# Mutating an antibody Fv against a DUF2934 domain-containing protein

The target was a DUF2934 domain-containing protein from Alphaproteobacteria.

Target sequence: MSKVIEDAKQALAHLKAGGYSLGAEWEHAHALCQDHEGEQIHDRIHALCHRIEGDIGNAAYWDRRGNQRSPEIPFEEEAALLEAQL

Starting Fv, with each chain numbered sequentially: VH: EVKLEESGAELVRPGASVTLSCAASGYTFTDATIHWVKQPPVGGLEWIGTLYPDIDYTAYNQNFKGRATLTADKSSSTAYMELRSLTSEDSAVYYCTRHSHPFRSRGSINGLDYWGQGTSVTVSS VL: DIQMTQSPSSLSASLGGKVTITCQSSQDVGRLLGWYQHKPGKGPRLLIHYTSTRAPDIPSRFSGSGSGRDYSFSISNLEPEDTATYYCLQKTLFPLTFGAGTKLELK

Modelled complex:
């Protein structure tokens, strides 16, 4: 499993463990995404991090870099869709 | 030193278009966003839109419904705003401003940290 | 759109005193709220971001607080240069929206 894929799975696991809210788990997930800027799956997870934070400008940026529309679904469902891309 | 230098004052007729410029220096242009803000003679500040130069993406306030177009020239680090179909209600000072919320760095400033001096636009018949 | 209700619209205060300005948002803005100072002939200046974090070189006499829909901004030990208009700005939802502003004059 590549480092890109391994870290994406770990980032999604952190978000789940943190209950899709701000906190230490969110910070870990966010940091993993920053380490892989430009990898589409990480840019999409990065957008989810900023949706959880409520930062529309940052979420919009990462959605565009990740080549996706801004999802309008619950965070848990968005995370499941992202995991399916791995 | 970050600077945003805006173009000079404009006097235009109703129905015309104007293009305002915002020359950025002191940072890597594609590492931040440019916002445009209107200040009418009476009243407060109104956000017009945001340009993301790195990805050529824009978001607009619906109040400017296709009348505003935000563009950039990355080679000259200059942002532009075109306003079309001008009316007297468009008479205002227009600011460009940088959002330093770094989509590329952790924990830094999350706000509009540098502003141009403003460009006055007067629409008169 | 998120409406930002800022009050008061104007203030007059004494040097060395303290003022408090409030913004109430029409919905939760998740602490993604900043405070800006605007003086005639100049662009606005960022004072506070993320509700309570001072921008670089902003004196500690400027402070902010709040959560949810209710936010406050205070200036203590007022100085003559604090005469300005002050705005809140939310950035949780497009369009980004400012409060209507508070004009502060020092006596």
């Amino acid at each position: 499993m590549s480092k890109v894929i391994e870290d994406a799975k770990q980032a999604l696991a952190h978000l789940k463990a943190g209950g899709y809210s701000l906190g230490a788990e969110w910070e870990h997930a966010h940091a993993l995404c920053q380490d892989h800027e430009g990898e589409q799956i990480h840019d999409r997870i990065h957008a989810l991090c900023h949706r959880i934070e409520g930062d529309i400008g940052n979420a919009a940026y990462w959605d565009r870099r990740g080549n996706q529309r801004s999802p309008e679904i619950p965070f848990e469902e968005e995370a499941a869709l992202l995991e399916a891309q791995l | 030193e970050v600077k945003l230098e805006e173009s000079g004052a404009e006097l235009v007729r109703p129905g015309a278009s104007v293009t305002l410029s915002c020359a950025a220096s002191g940072y890597t242009f594609t590492d931040a966003t440019i916002h445009w803000v209107k200040q009418p003679p009476v009243g407060g500040l109104e956000w017009i839109g945001t340009l993301y130069p790195d990805i050529d993406y824009t978001a607009y306030n619906q109040n400017f419904k296709g009348r505003a177009t935000l563009t950039a020239d990355k080679s000259s680090s200059t942002a532009y705003m075109e306003l079309r179909s001008l009316t007297s209600e468009d008479s205002a000072v227009y600011y460009c401003t940088r959002h330093s919320h770094p989509f590329r760095s952790r924990g830094s400033i999350n706000g509009l940290d540098y502003w141009g001096q403003g460009t006055s636009v007067t629409v008169s018949s | 759109d998120i409406q930002m209700t800022q009050s008061p619209s104007s203030l007059s205060a004494s040097l060395g005193g303290k003022v408090t300005i409030t913004c109430q948002s029409s919905q939760d803005v998740g602490r993604l709220l900043g405070w800006y100072q605007h003086k005639p002939g100049k662009g606005p200046r960022l004072l506070i971001h993320y509700t309570s974090t001072r921008a670089p070189d902003i004196p500690s006499r400027f402070s902010g607080s709040g959560s949810g829909r209710d936010y406050s901004f205070s200036i203590s030990n007022l100085e003559p240069e604090d005469t300005a208009t002050y705005y809140c700005l939310q950035k949780t939802l497009f369009p980004l929206t400012f409060g209507a502003g508070t004009k502060l004059e020092l006596k």

Every structure and binding change described here was predicted by a computational model, and none was measured.

## Trial 1: heavy-chain His101Pro and Phe103His, light-chain Phe94Trp

Heavy-chain His101 hydrogen-bonded to target Asn58, and heavy-chain Phe103 lay against target Tyr61 and Trp62. Light-chain Phe94 covered target Ile56 and Gly57. Swapped into the starting design, the three mutations boosted predicted binding, making this variant the incumbent.

Pro101 made no lasting contact, while His103 and Trp94 kept their predecessors' partners. Heavy-chain Tyr52 gained packing with target Gly57, and heavy-chain Pro102 with target Tyr61. A stiffer loop or the larger tryptophan ring may have helped.

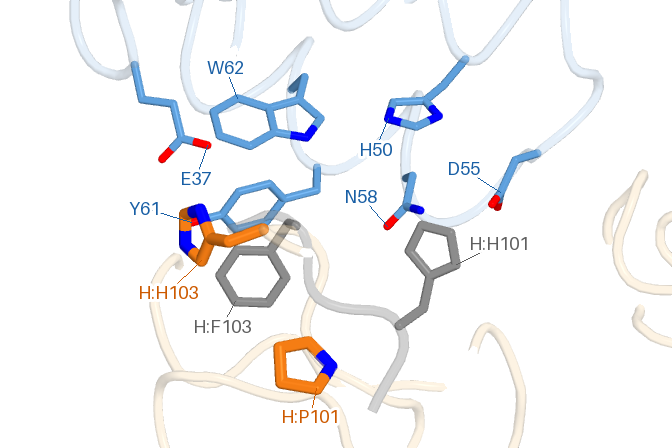
Heavy-chain His101Pro and Phe103His near target Asn58, Tyr61 and Trp62, with old side chains gray, new ones orange and target residues blue. The close-ups each come from a single predicted structure, whose polar contacts are dashed; only those that persist from model to model count as bonds in the text.

## Trial 2: heavy-chain Ser105Tyr, light-chain Leu32His

Heavy-chain Ser105 only grazed target His30 and Gln34, whereas light-chain Leu32 rested on target Glu53, Gly54 and Asp55. Against the incumbent, the pair lost heavily on predicted binding.

No reliable pose emerged. Tyrosine may have crowded the target helix, or a rigid, polar histidine may have fitted poorly in leucine's place.

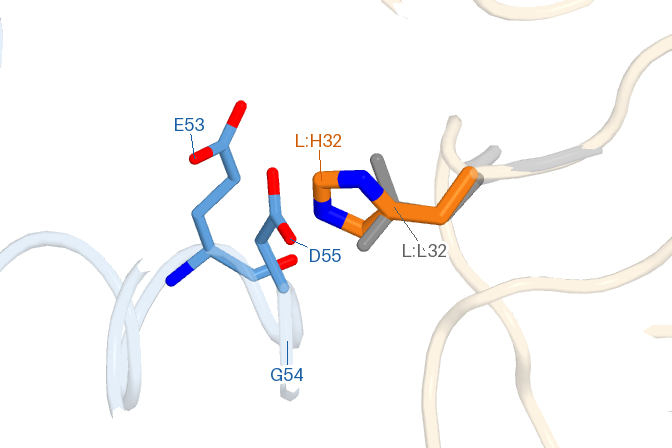
Light-chain Leu32His, overlaid on the earlier pose, beside target Glu53, Gly54 and Asp55.

## Trial 3: heavy-chain Tyr52Phe and Tyr57Asp, light-chain Leu32Ile

Heavy-chain Tyr52 hydrogen-bonded to the target's Gly57 backbone and packed against that residue and Tyr61. Heavy-chain Tyr57 leaned on target Arg64, and light-chain Leu32 on target Glu53 through Asp55. This form of the binder was predicted to grip much less tightly.

It could not be placed with confidence. Phenylalanine lacks tyrosine's hydrogen-bonding hydroxyl, making Tyr52Phe a suspect, though not an isolated one.

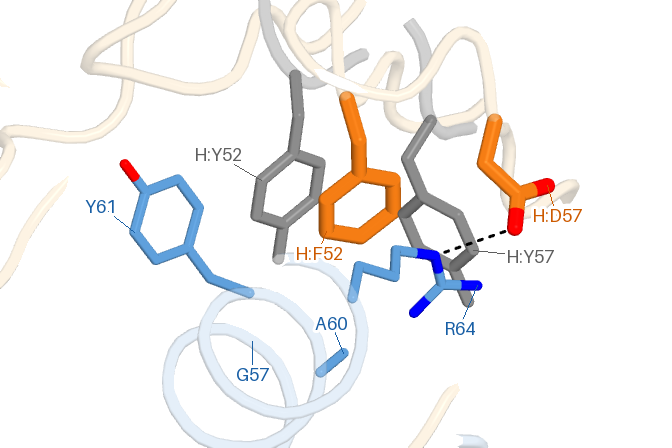
Heavy-chain Tyr52Phe and Tyr57Asp with target Gly57, Tyr61 and Arg64.

## Trial 4: heavy-chain Tyr52Trp, His103Met and Arg106Tyr

In the heavy chain, Tyr52 held target Gly57 and Tyr61, and His103 touched target Tyr61 and Trp62. Arg106 lay along target Trp26 and Glu27, forming a salt bridge with the latter. These mutations sharply weakened computed binding.

Again the pose was uncertain. A hydroxyl, a ring and a charge had disappeared together, so the cause remained open.

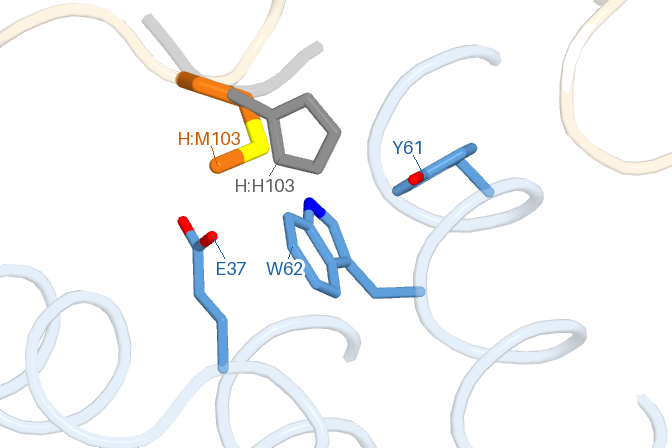
Heavy-chain His103Met near target Glu37, Tyr61 and Trp62.

## Trial 5: light-chain Thr92Ser

Light-chain Thr92 hydrogen-bonded to the backbone of target Gly54. The predicted effect of Thr92Ser on binding was strongly unfavorable.

The model found no convincing complex. Serine keeps the hydroxyl, so the contact alone did not explain this. Threonine's methyl group may have oriented that hydroxyl or supported the loop.

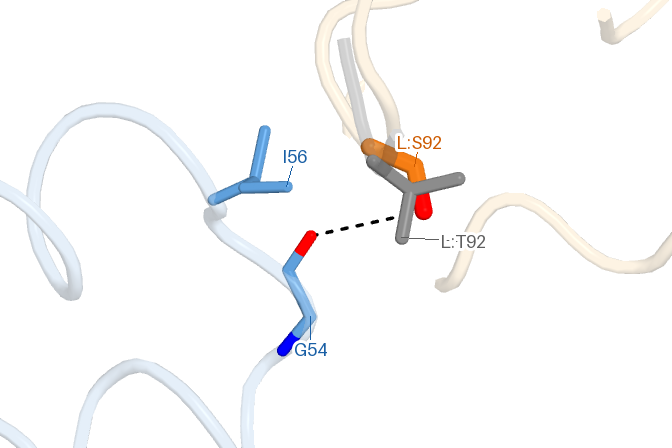
Light-chain Thr92Ser beside target Gly54 and Ile56.

## Trial 6: heavy-chain Tyr57Asp and Pro102Asp

Heavy-chain Tyr57 packed against target Arg64, and heavy-chain Pro102 against target Tyr61. Introduced into the incumbent, the two aspartates improved predicted binding and were carried forward.

Asp57 stayed against Arg64 and added a salt bridge. Asp102 hydrogen-bonded to target His30, His46, His50 and Trp62, and packed against target His50 and Asn58. Elsewhere, heavy-chain Arg104 paired with target Asp35, heavy-chain Asn110 bonded to target Glu53, and light-chain Lys91 made a backbone bond with target Ile56, although light-chain Leu32 lost target Gly54.

Both carboxylates plausibly helped, since one met a positive charge and the other a cluster of hydrogen-bond donors. Tyr57Asp now looked an unlikely culprit for trial 3.

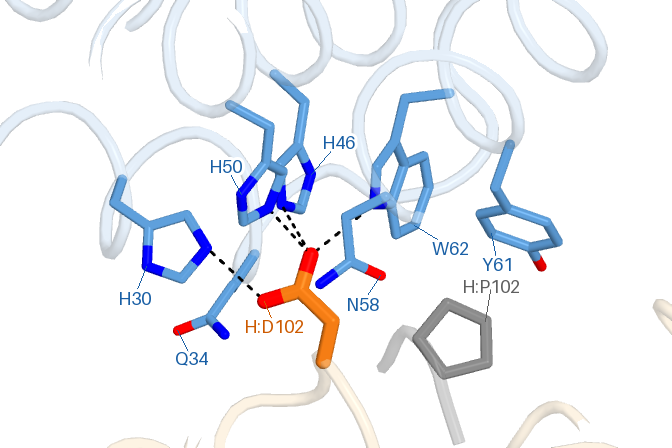
Heavy-chain Pro102Asp among target His30, His46, His50 and Trp62.

## Trial 7: heavy-chain Asp57Ala, light-chain Thr92Leu and Leu93Val

Heavy-chain Asp57 was salt-bridged to target Arg64. In this incumbent, light-chain Thr92 merely brushed target Gly54 and Ile56, and light-chain Leu93 brushed Ile56. The variant trailed the incumbent badly in modelled binding.

It had no dependable pose. Alanine could not keep the salt bridge, and the serine result suggested that replacing Thr92 might have been damaging by itself.

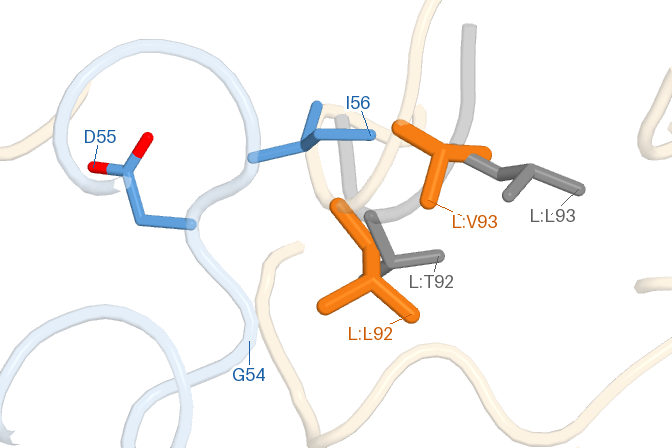
Light-chain Thr92Leu and Leu93Val, overlaid on the earlier pose, near target Gly54, Asp55 and Ile56.

## Trial 8: heavy-chain Tyr52Ile, light-chain Trp94Tyr

Heavy-chain Tyr52 bonded to the target's Gly57 backbone and lay against target Tyr61, while light-chain Trp94 covered target Ile56 and Gly57. The double mutant was expected to hold the target far less tightly.

Ile52 packed against Ile56 and Gly57 without the hydrogen bond, and Tyr94 kept only Ile56. Heavy-chain Asp54 lost its bond to target Tyr61, and heavy-chain Ile55 its packing there. Heavy-chain Asp102 traded its bond to target Trp62 for one to Gln34. The smaller side chains seemed to loosen the hold around Tyr61.

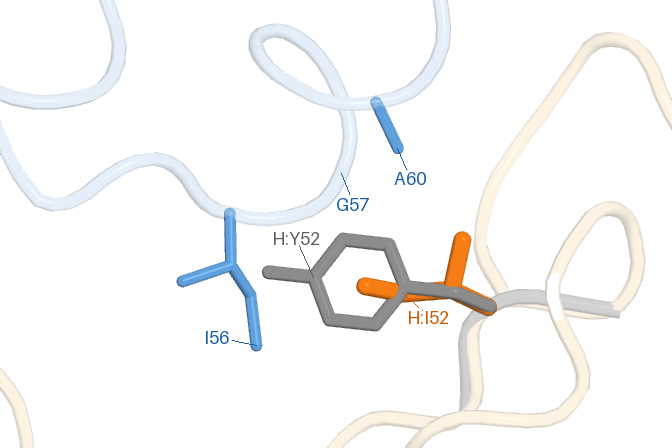
Heavy-chain Tyr52Ile near target Ile56, Gly57 and Ala60, with the old binder overlaid on the new pose.

## Trial 9: heavy-chain Tyr52Phe, light-chain Thr92Tyr

Heavy-chain Tyr52 engaged the target's Gly57 backbone and Tyr61, and light-chain Thr92 lightly touched target Gly54 and Ile56. The pair greatly weakened predicted binding.

No trustworthy pose remained. Either the missing hydroxyl at position 52 or the bulky ring at position 92 could have been responsible.

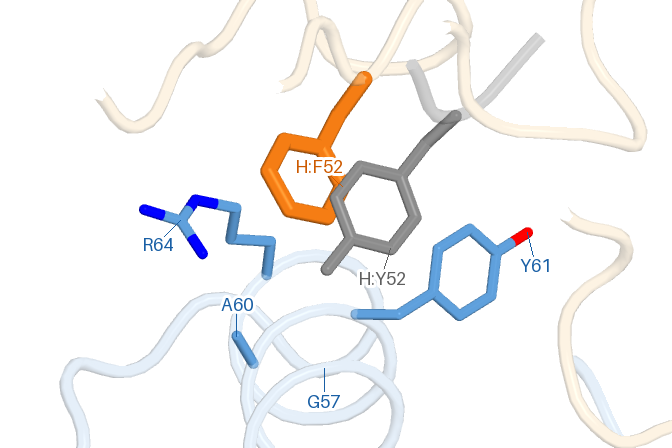
Heavy-chain Tyr52Phe with target Gly57, Ala60, Tyr61 and Arg64.

## Trial 10: light-chain Leu32Met

Light-chain Leu32 sat against target Glu53 and Asp55. The computed effect of Leu32Met on binding was strongly favorable, and it joined the incumbent.

Met32 kept both partners and recovered target Gly54, although light-chain Tyr50 lost its hydrogen bond and packing with target Glu53. Methionine is unbranched and flexible, so it probably followed this target loop more closely than leucine. Histidine and isoleucine, tried only alongside other mutations, lack that pliability.

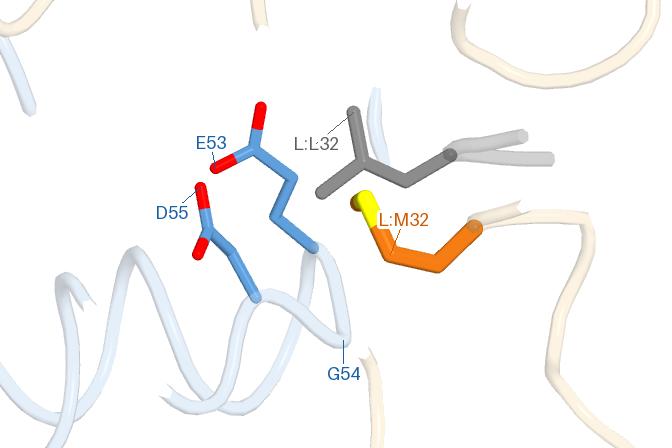
Light-chain Leu32Met beside target Glu53, Gly54 and Asp55.

## Trial 11: heavy-chain Arg106Phe, light-chain Lys91His

Heavy-chain Arg106 packed against target Gly23 and Glu27, with both a salt bridge and a backbone hydrogen bond to Glu27. Light-chain Lys91 formed a salt bridge with target Asp55 and a backbone bond with target Ile56. Swapped in, these mutations left predicted binding about the same, so the incumbent stayed.

Both salt bridges vanished, but the backbone bonds survived. Phe106 spread over target Leu22, Trp26 and Glu27, and light-chain Tyr50 moved from Leu22 back to target Glu53. New packing may have offset the lost charge pairs.

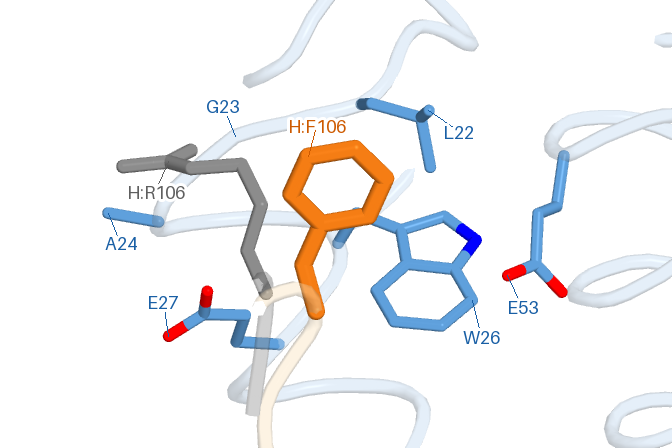
Heavy-chain Arg106Phe near target Leu22, Gly23, Trp26 and Glu27.

## Trial 12: heavy-chain Asp102Arg, light-chain Tyr50Trp and Trp94Tyr

Heavy-chain Asp102 hydrogen-bonded to target His46, His50 and Trp62. Light-chain Tyr50 touched target Leu22, and light-chain Trp94 covered target Ile56 and Gly57. Against the incumbent, this variant lost by a wide margin on predicted binding.

Arg102 packed against target Tyr61 and Trp62 without aspartate's hydrogen bonds. Trp50 touched Leu22 and target Glu53, Tyr94 again missed Gly57, and heavy-chain Asn110 lost its bond to Glu53. A long, positive donor probably suited the histidine cluster poorly, though Trp94Tyr could have shared the blame.

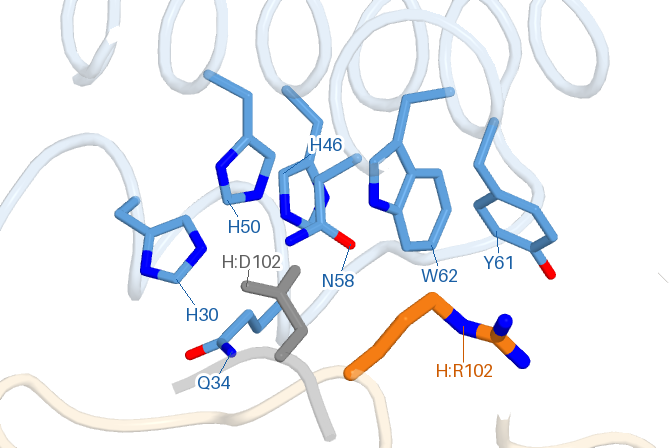
Heavy-chain Asp102Arg among target His46, His50, Tyr61 and Trp62.

## Trial 13: heavy-chain Thr58Ser and Arg104Leu

Heavy-chain Thr58 bonded through its backbone to target Arg64, while heavy-chain Arg104 packed against and hydrogen-bonded to target Gln34. This form was predicted to grip less tightly.

Ser58 kept the backbone bond, but Leu104 hardly reached Gln34. Heavy-chain Tyr52 gained contact with Arg64, and heavy-chain Asp102 with Gln34 and target His50. The likelier cost was putting a short, nonpolar leucine opposite a polar glutamine.

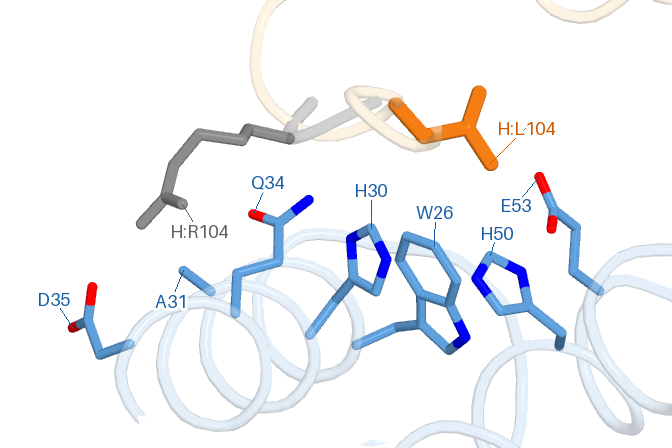
Heavy-chain Arg104Leu near target His30, Ala31, Gln34 and Asp35.

## Trial 14: heavy-chain Tyr52Phe, light-chain Thr92Glu

Heavy-chain Tyr52 and light-chain Thr92 hydrogen-bonded to the target backbone at Gly57 and Gly54, respectively, and Tyr52 also touched target Tyr61. The mutations markedly weakened modelled binding.

Phe52 still packed against Tyr61 and Glu92 against Gly54, but both hydrogen bonds were gone. Light-chain Trp94 shifted from Gly57 to target Ala60, and light-chain Tyr50 from target Leu22 to Glu53. Packing apparently could not replace bonds to the exposed glycine backbones.

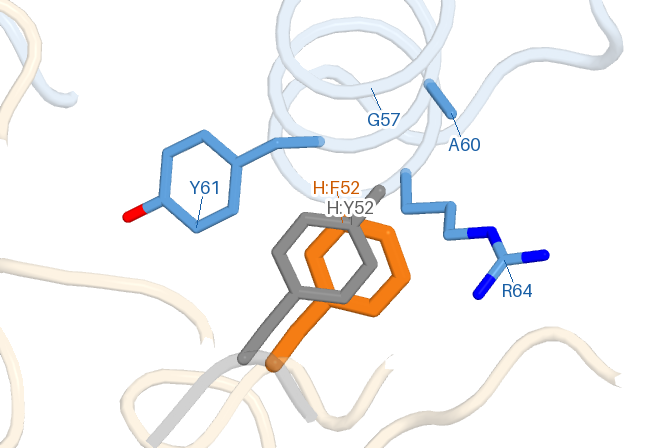
Heavy-chain Tyr52Phe beside target Gly57, Ala60 and Tyr61.

## Trial 15: heavy-chain Arg106Gln

Heavy-chain Arg106 lay against target Gly23 and Glu27, holding Glu27 by a salt bridge and a backbone bond. The predicted effect of Arg106Gln on binding was unfavorable.

Gln106 found no stable partner. Heavy-chain Asn110 lost its bond to target Glu53, and light-chain Tyr50 left target Leu22. Since a phenylalanine variant had tied, this position may have needed either charge or broad packing, and glutamine supplied neither. The tyrosine in trial 4 came with too many other changes to test that idea.

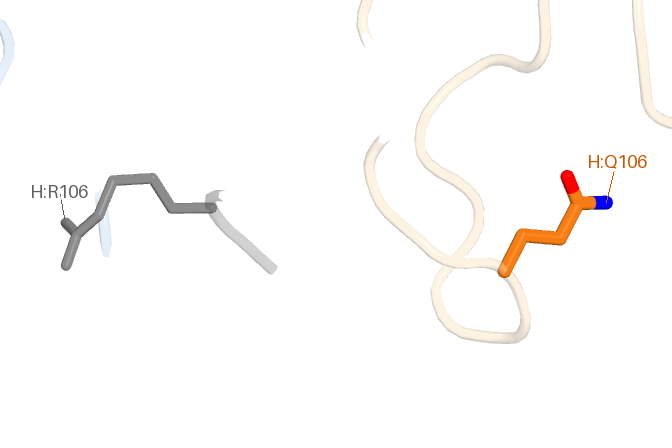
Heavy-chain Arg106Gln, with the old binder overlaid on the new pose and no target residue close enough to draw.

## Trial 16: light-chain Lys91Arg and Leu93Arg

Light-chain Lys91 paired with target Asp55 and made a backbone bond with target Ile56, which light-chain Leu93 only skimmed. Added to the incumbent, the two arginines boosted predicted binding and were kept.

Arg91 retained both interactions and Arg93 still scarcely touched Ile56, so the contacts did not explain the gain. Extra positive charge near the target's acidic Glu53 and Asp55 may have contributed.

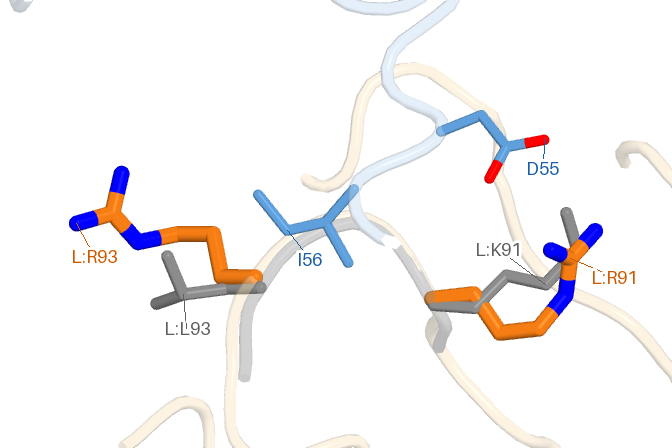
Light-chain Lys91Arg and Leu93Arg near target Asp55 and Ile56.

## Trial 17: heavy-chain Asp54Glu

Heavy-chain Asp54 packed against and hydrogen-bonded to target Tyr61, and formed a salt bridge with target Arg65. Against the incumbent, Asp54Glu lost heavily on predicted binding.

Glu54 held no consistent contact. Heavy-chain Tyr52 left target Gly57 for Arg64, and heavy-chain Ile55 lost Tyr61. New contacts from heavy-chain Pro101 to Tyr61 and from heavy-chain Asp102 to target Asn58 did not compensate. With the charge unchanged, the extra methylene probably pushed the carboxylate out of register.

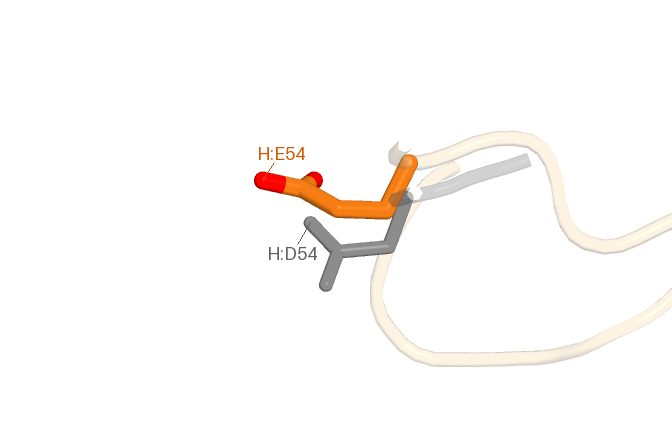
Heavy-chain Asp54Glu, with the old binder overlaid on the new pose and no target residue near enough to show.

## The resulting design

The best design came from trial 16. It carried heavy-chain Tyr57Asp, His101Pro, Pro102Asp and Phe103His, plus light-chain Leu32Met, Lys91Arg, Leu93Arg and Phe94Trp. Its predicted binding was far better than that of the starting Fv, and its interface was confidently modelled.

Final sequence: VH: EVKLEESGAELVRPGASVTLSCAASGYTFTDATIHWVKQPPVGGLEWIGTLYPDIDDTAYNQNFKGRATLTADKSSSTAYMELRSLTSEDSAVYYCTRHSPDHRSRGSINGLDYWGQGTSVTVSS VL: DIQMTQSPSSLSASLGGKVTITCQSSQDVGRMLGWYQHKPGKGPRLLIHYTSTRAPDIPSRFSGSGSGRDYSFSISNLEPEDTATYYCLQRTRWPLTFGAGTKLELK

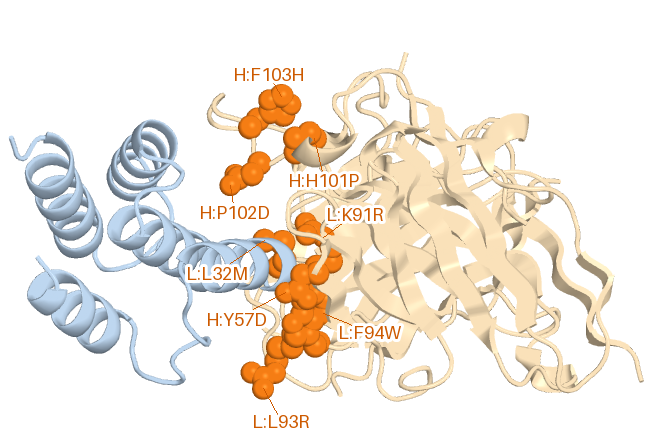
The final complex, with the target pale blue, the binder pale orange and side chains that differ from the start as orange spheres.

## What this target wants from a binder

Around target Tyr61, Arg64 and Arg65, the predictions favored short acids at heavy-chain 54 and 57, with heavy-chain Ile55 packing alongside and Tyr52 bonding to the target's Gly57 backbone. The target's histidine cluster and Trp62 suited a small acceptor, heavy-chain Asp102. Heavy-chain 104 did best with arginine against target Gln34, while heavy-chain 106 seemed to accept arginine or phenylalanine near target Glu27.

Along target Glu53 through Gly57, the predictions favored flexible methionine at light-chain 32, arginines at light-chain 91 and 93, threonine at light-chain 92 and tryptophan at light-chain 94, supported by hydrogen bonds from heavy-chain Asn110.

The clearest changes to avoid, each tested alone, were light-chain Thr92Ser and heavy-chain Asp54Glu and Arg106Gln. Replacing heavy-chain Tyr52, reversing the charge at heavy-chain 102 and shrinking light-chain Trp94 also fared badly, though always with other mutations. Where a side chain made a precise hydrogen bond, the predictions favored keeping its exact shape as well as its chemistry.